Mutating an antibody Fv against a bacterial acylphosphatase

The target is an acylphosphatase from a Flavobacteriales bacterium, a small enzyme that hydrolyses acyl phosphates. The site spans two helices and nearby loops and strand residues.

Target sequence: MDKGTVRVIVQGHVQGVGYRQHARDMAVALGLAGRVRNMPNGSVEAEVEGDEKRIHDFVAWCRLGPTQARVDQVSTEPIPFRGYNRFEVDR

Starting Fv: VH: QVQLVQSGAEVKKPGSSVKVSCKASGGNYEILLISWVRQAPGQGLEWMGWIFVSSGPANYAQKFQGRVIITADESSNTAYMELNSLKSEDTAVYYCAKLQFGIKDDGRPTGGQQGIIWGQGTMVTVSS VL: DIVLTQTPLSLPVSLGDQASISCRSSQSLLDDDVSDRRHWYLQKPGQSPKLLIYKVSDRDSGVPDRFSGSGSGTDFTLKISRVEAEDLGVYFCSQRQGLFRITFGAGTKLELK

A model of the two together, with the target as the first chain:
């Protein structure tokens, strides 16, 4: 019953640093579904769906980011259920 | 410095079960992923499964699905691996291993992966 | 499933020799940066494996610079410029799929002639 869907926005130097690939690896390891993409404004957006505690671990990783990233801010927003079946990297 | 300390060696009979513990100490563990790997005498390394200590549940290699149970206690930073229906071929050293995240030049932690740190190993002997 | 083929399986050396160990992955590198998932470990008798090289070429803390790693595509290699007695043991390559599926090579025993 502790399931949800969360939009995560990551701001900083976060594109071109392997962020999306590492985020997918983390989400898959946590058993979360969803998607991640680069936004035109330079941020990374993820929608992550699954167990609430696992979503918290995913967001905790997002605040760190991969080694080459500089993460300035991570914001989250609960959103309606999307029905994701896997975690994908979008263009 | 991060260390993984495992429970002591065990001698078991076929058909019984064993539960090995792995306690992480010596650092900040905001995200703690523990894997289990075994090594039969004179053989290579065989991945068994893993768990995020804070969020479980575990994931298992296909070979061990149905026989292994990996659990964790977040309050003590301890993971457990239980192997049921033991057979003589389960005689091995069982290792826990932690996914290592890196440190930036300014001392801040990073989510980049830097490989695996291993526990000291736990010998499990299954004698017929 | 990924298969890692490690060669040679036994590598007899004299102290001071250069040593080279190869690992070939069945996985193609067509789709991502797999370099950060490829590592080398040394296991001395009676001990757990210890990380030597991560991300194909980066030495772990305290690893002497006589150890070097390289590789691209499906192949990655560990080299020791001058073998010392403390370097003897079994070397394993590894490759990780995502964070949690780990494949190991069969190992290379570095031993004295």
């Amino acid at each position: 019953m502790d399931k949800g869907t969360v939009r995560v926005i990551v701001q900083g130097h976060v594109q071109g640093v392997g962020y999306r690939q590492h985020a997918r690896d983390m989400a898959v390891a946590l058993g979360l579904a969803g998607r991640v993409r680069n936004m035109p404004n330079g941020s990374v957006e993820a929608e992550v769906e699954g167990d609430e505690k696992r979503i918290h671990d995913f967001v905790a990783w997002c605040r760190l980011g991969p080694t080459q990233a500089r993460v300035d801010q991570v914001s989250t927003e609960p959103i309606p259920f999307r029905g994701y079946n896997r975690f994908e990297v979008d263009r | 410095q991060v260390q993984l300390v495992q429970s002591g060696a065990e001698v078991k009979k076929p058909g019984s079960s064993v539960k090995v513990s792995c306690k992480a100490s010596g650092g900040n563990y905001e995200i703690l992923l523990i894997s289990w790997v075994r090594q039969a005498p004179g053989q290579g390394l065989e991945w068994m499964g893993w768990i995020f200590v804070s969020s479980g549940p575990a994931n298992y290699a296909q070979k061990f699905q149905g026989r292994v149970i990996i659990t964790a206690d977040e309050s003590s930073n301890t993971a457990y691996m239980e192997l049921n229906s033991l057979k003589s071929e389960d005689t091995a050293v069982y290792y826990c291993a932690k996914l290592q995240f890196g440190i930036k030049d300014d001392g801040r932690p990073t989510g980049g992966q830097q490989g695996i740190i291993w526990g000291q190993g736990t010998m499990v002997t299954v004698s017929s | 499933d990924i298969v890692l083929t490690q060669t040679p399986l036994s590598l007899p050396v004299s102290l001071g020799d250069q040593a080279s160990i190869s690992c070939r992955s069945s996985q193609s590198l067509l789709d991502d940066d797999v370099s950060d998932r490829r590592h080398w470990y040394l296991q001395k008798p009676g001990q757990s494996p210890k990380l030597l090289i991560y991300k194909v070429s980066d030495r772990d803390s305290g690893v002497p610079d006589r150890f070097s790693g390289s590789g691209s595509g499906t192949d990655f290699t560990l080299k020791i410029s001058r073998v010392e007695a403390e370097d003897l043991g079994v070397y394993f390559c590894s490759q990780r799929q995502g964070l949690f599926r780990i494949t190991f090579g069969a190992g290379t025993k570095l031993e004295l002639k």

Binder residues are labelled HC (heavy chain) or LC (light chain) and numbered sequentially along each chain; unlabelled residues are the target's. Each design is compared with the template, the best design so far. All structures and effects are model predictions, untested by experiment.

1. How does a design with HC S55H and LC L99Y compare with the template in affinity? Prediction: It falls short. In the template, HC S55 lies against K53 and R54 and hydrogen-bonds to D57, while LC L99 touches D25, M26 and A29. Both replacements are bulkier and may crowd these helices, but the design cannot be placed reliably, so the cause is uncertain.

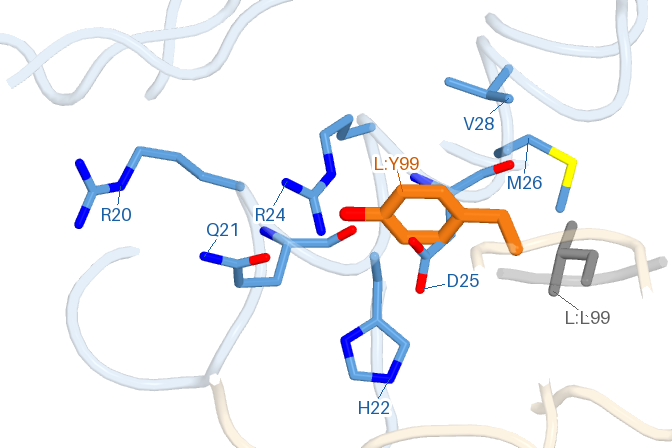
LC L99Y overlaid on the template's pose near H22, D25 and M26, with the old side chain gray, the new one orange and target residues blue. Each close-up shows one of several predicted models, with close polar atoms joined by dashes; a bond that most other predictions lack is treated as absent in the text.

2. Are HC W50L and LC G98E together favourable or unfavourable for binding? Prediction: Strongly favourable, making this the template. HC W50 rested on A29 and LC G98 grazed D25, yet neither replacement holds a lasting contact. LC L99 trades D25 and M26 for V28, and HC T110 stops packing against T67. These contacts do not explain the gain.

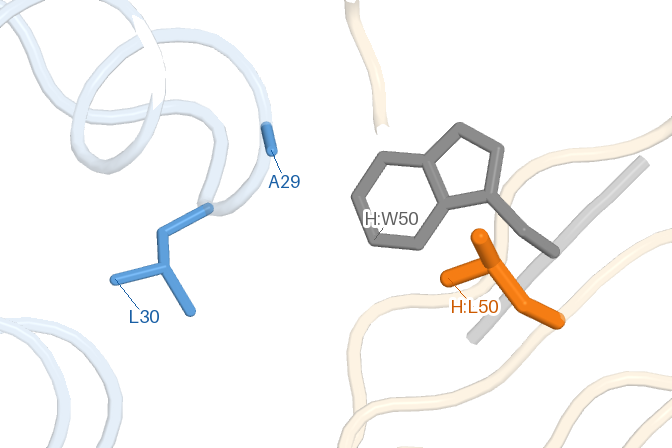
HC W50L beside A29 and L30.

3. Is binding lost with HC P57D and LC unchanged, when HC K104F is also added? Prediction: Yes, it declines sharply, and no reliable pose emerges. HC P57 nestled against L30 and R54, and HC K104 hydrogen-bonded to the backbone of T67 and A69. Aspartate probably suits the leucine surface poorly, and a phenylalanine side chain cannot donate those bonds.

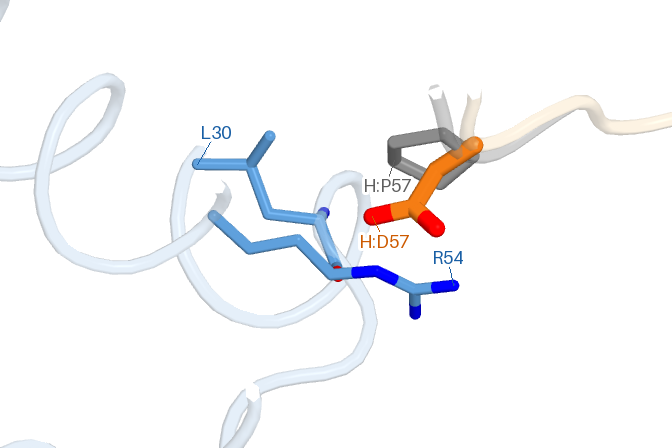
HC P57D overlaid on the template's pose near L30 and R54.

4. How does affinity compare after HC Q113D and LC D32E? Prediction: The design outperforms the template and replaces it. Neither position holds a steady contact before or after, so any effect is probably indirect. HC S55 adds a backbone hydrogen bond to D57, while HC T110 exchanges its bond to the T67 backbone for packing.

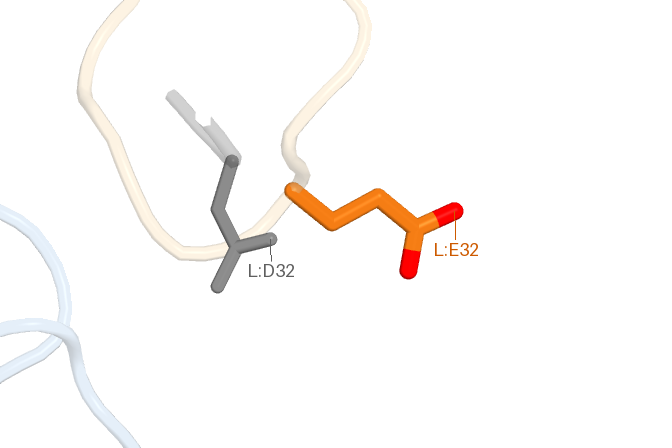
LC D32E, with the old binder overlaid on the new pose and no target residue close enough to draw.

5. Is pairing HC P57I with LC D33S favourable or unfavourable? Prediction: Very unfavourable. HC I57 keeps R54 but loses L30, and LC S33 gives up the aspartate's contact with G18. The Fv shifts, breaking the bonds from HC S54 to K53 and HC K104 to T67. Isoleucine may be too bulky here, though either mutation could be responsible.

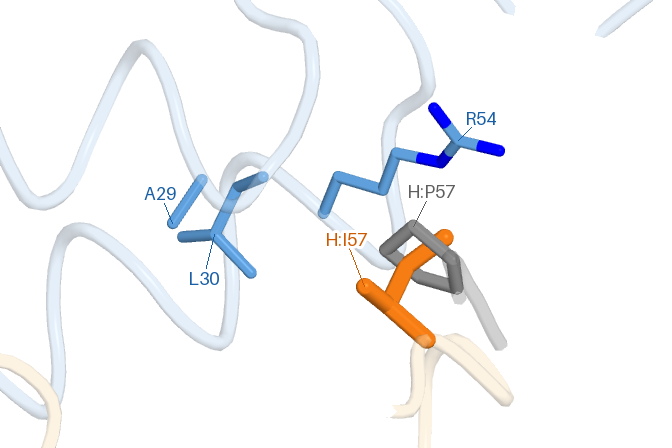
HC P57I beside A29, L30 and R54.

6. Is binding lost with HC S55V and LC D33L? Prediction: Yes, it drops steeply. HC V55 still touches K53 and R54, but both hydrogen bonds to D57 vanish. LC L33 contacts Q21 instead of G18, and HC N59 loses its bond to the A29 backbone. Valine lacks a hydroxyl to offer the D57 carboxylate, which plausibly contributes.

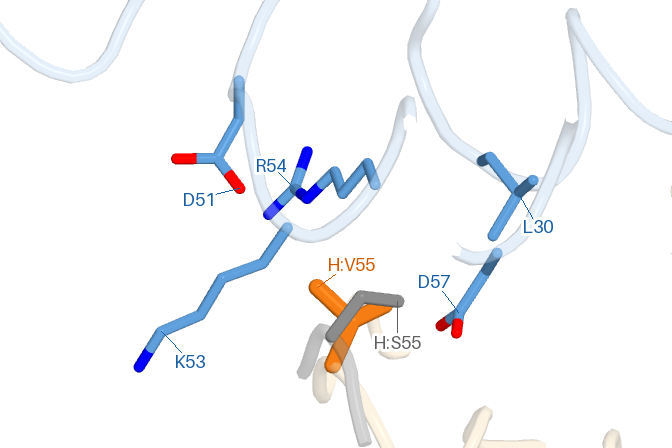
HC S55V beside K53, R54 and D57.

7. How does a design with HC K104Q, HC G111P and LC E32A compare? Prediction: It falls far short of the template. HC Q104 loses the lysine's bonds to T67 and A69. HC P111, lacking a backbone NH, touches T67 in place of glycine's backbone bond with G65. LC A32 merely brushes V17. The pose moves, probably because HC CDR3 loses these anchors.

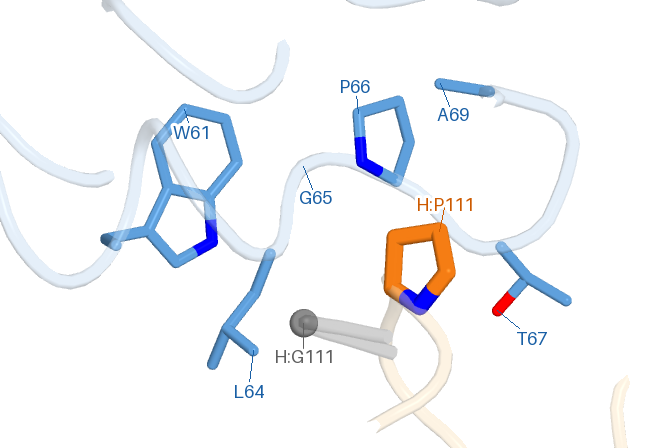
HC G111P near G65, P66 and T67.

8. Are HC S54A, LC S35D and LC L99Y collectively favourable or unfavourable? Prediction: Favourable, and all three enter the template. LC S35 only skimmed H22, whereas LC D35 packs against H22 and T67 and hydrogen-bonds to the T67 side chain and backbone, the likeliest source of the gain. HC A54 keeps its backbone bond to K53. LC Y99 leaves V28 and A29 and just reaches D25. Its presence here suggests HC S55H was the liability in design 1.

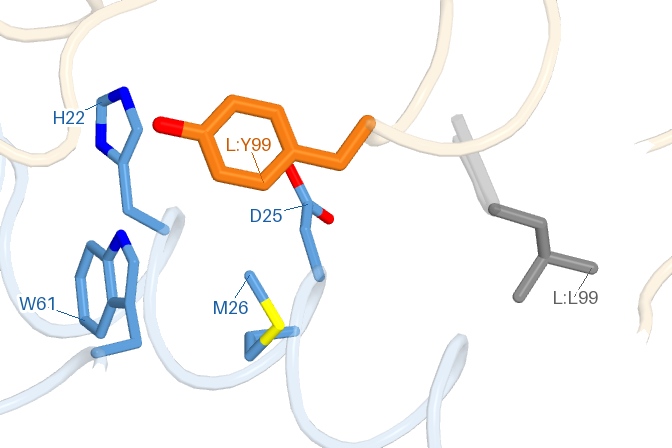
LC L99Y near H22, D25 and M26, with the old binder overlaid on the new pose.

9. Is binding lost with HC I31K and LC D33K? Prediction: Yes, heavily, with no dependable pose. HC I31 covered A60 and W61, a nonpolar patch likely to disfavour a charge. LC D33 lay against G16 and V17, where lysine reverses the charge and adds length.

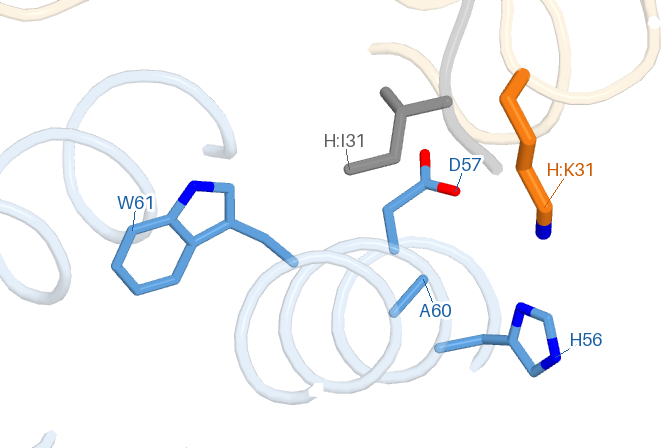
HC I31K overlaid on the template's pose near A60 and W61.

10. How does affinity compare with HC N59R, HC G111A and LC R37G? Prediction: It is far below the template's, and the pose is uncertain. HC N59 bonded to the A29 backbone, HC G111 to the G65 backbone, and LC R37 formed a salt bridge with D25. Glycine cannot form that bridge, and the larger HC side chains may obstruct the other two bonds.

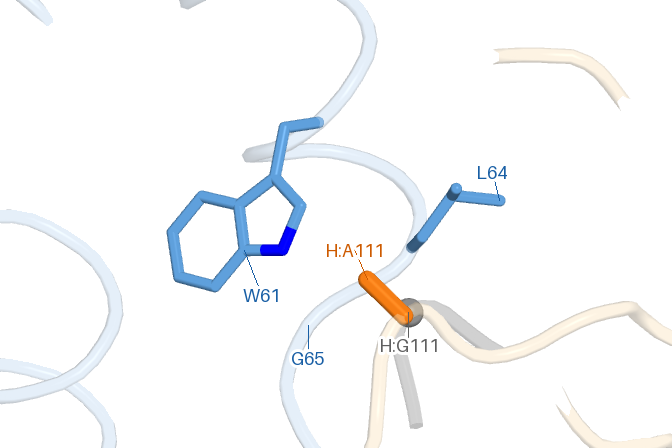
HC G111A near W61, L64 and G65.

11. Are HC P57A and HC P109R favourable or unfavourable together? Prediction: Favourable, giving a new template. HC A57 retains L30 and R54, consistent with a spot suited to small, nonpolar side chains. HC R109 keeps little of proline's contact with L64, and HC A54 loses its K53 bond. However, LC Y99 now hydrogen-bonds to R24 and packs against D25 and A29, so the benefit may be indirect.

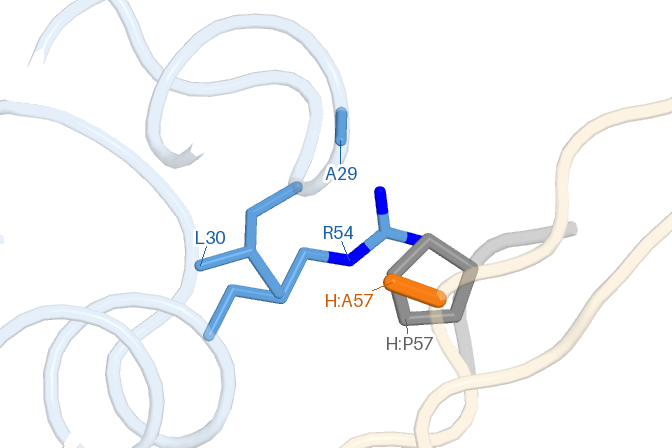
HC P57A beside A29, L30 and R54.

12. Is binding lost with HC S55A, HC R108I and LC R96E? Prediction: Yes, by a wide margin, and the pose changes. HC A55 leaves K53, R54 and D57 for L30. HC I108 escapes the like charge of R70 but forfeits a bond to the V71 backbone. LC E96 loses the salt bridge with D25, which probably repels it.

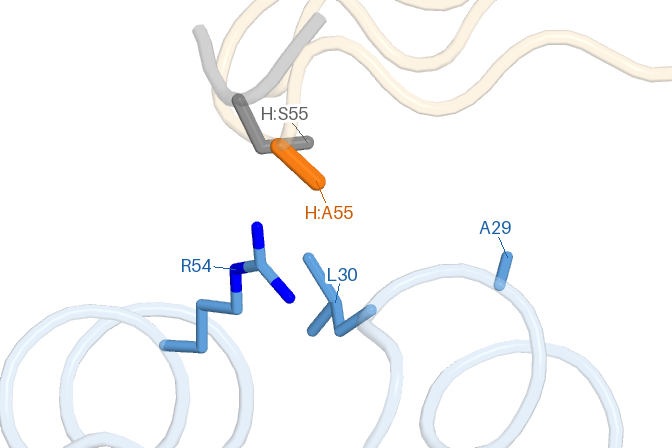
HC S55A near L30 and R54, with the old binder overlaid on the new pose.

13. How does a design with HC I31W, HC G112N and LC V34R compare? Prediction: It falls well short of the template. HC W31 keeps W61 and exchanges A60 for M26 and L64. HC N112 adds hydrogen bonds to H22 and T67, where glycine scarcely touched the target. LC R34 leaves H22 to pair with D25, while LC R96 and LC Y99 lose bonds to D25. The larger side chains may displace better interactions than they create.

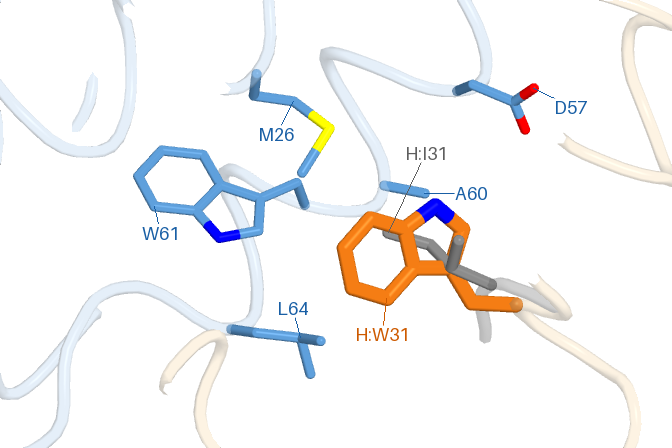
HC I31W near M26, W61 and L64.

14. Are HC I31L and HC A54S favourable or unfavourable as a pair? Prediction: Neither; they look neutral, and the template stays. HC L31 keeps W61 and touches D57 instead of A60, while HC S54 restores the backbone bond to K53. Leucine's similar size and hydrophobicity probably let it stand in for isoleucine.

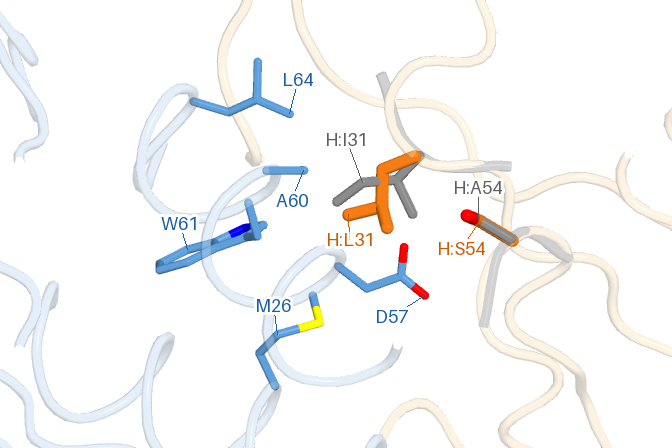
HC I31L and HC A54S near D57, A60 and W61.

15. Is binding lost with HC F52L, HC S55D and LC R37K? Prediction: Yes, severely, leaving no trustworthy pose. HC F52 spanned M26, A29 and L30, which leucine may cover less well. HC D55 would put a negative charge beside D57, serine's former partner. LC K37 keeps its charge but may not reproduce arginine's bridge to D25.

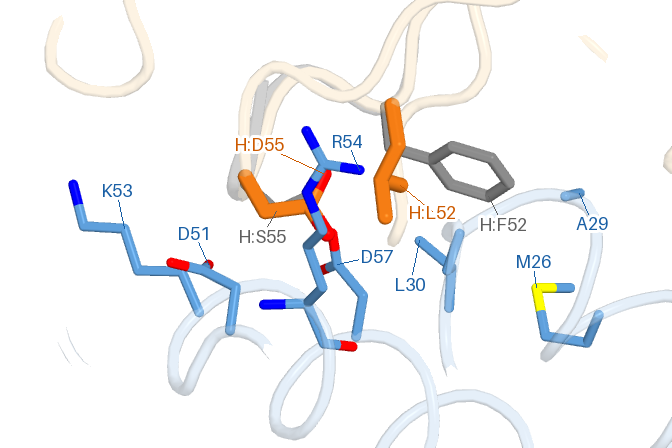
HC F52L and HC S55D overlaid on the template's pose near M26, A29, L30 and D57.

Design 11 is the best overall, with a confidently modelled interface and predicted binding far better than the start. It carries HC W50L, S54A, P57A, P109R and Q113D, and LC D32E, S35D, G98E and L99Y.

Final Fv: VH: QVQLVQSGAEVKKPGSSVKVSCKASGGNYEILLISWVRQAPGQGLEWMGLIFVASGAANYAQKFQGRVIITADESSNTAYMELNSLKSEDTAVYYCAKLQFGIKDDGRRTGGDQGIIWGQGTMVTVSS VL: DIVLTQTPLSLPVSLGDQASISCRSSQSLLDEDVDDRRHWYLQKPGQSPKLLIYKVSDRDSGVPDRFSGSGSGTDFTLKISRVEAEDLGVYFCSQRQEYFRITFGAGTKLELK

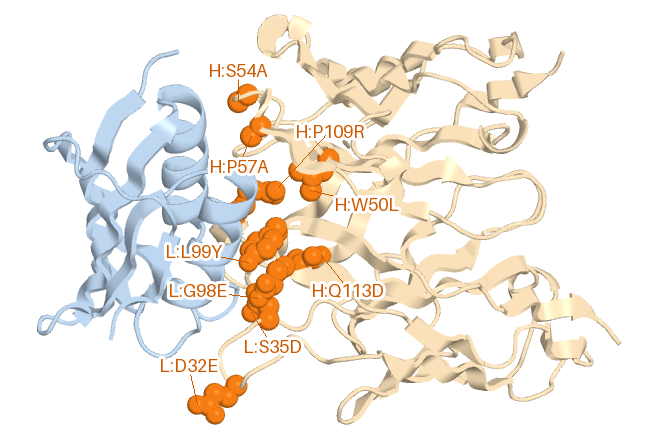
The final complex, with the target pale blue, the binder pale orange and side chains that differ from the start as orange spheres.

No mutation is tried alone, so preferences at single positions are inferences. The predictions favour nonpolar cover on the helices: aromatic HC F52 and LC F100 over M26 and A29, a medium aliphatic residue at HC 31 on W61, and a small one at HC 57 against L30 and R54.

They also favour well-matched polar partners: the HC S55 hydroxyl for D57, LC R37 and LC R96 for D25, LC Y99 for R24, and LC D35 for T67. The target's backbone is met by HC N59 at A29, HC G111 at G65, HC K104 at T67 and A69, and HC R108 at V71.

The predictions argue against replacing HC S55, HC K104, HC G111 or LC D33, putting charge or bulk at HC 31 or HC 57, and disturbing the arginines around D25, even in exchange for extra contacts.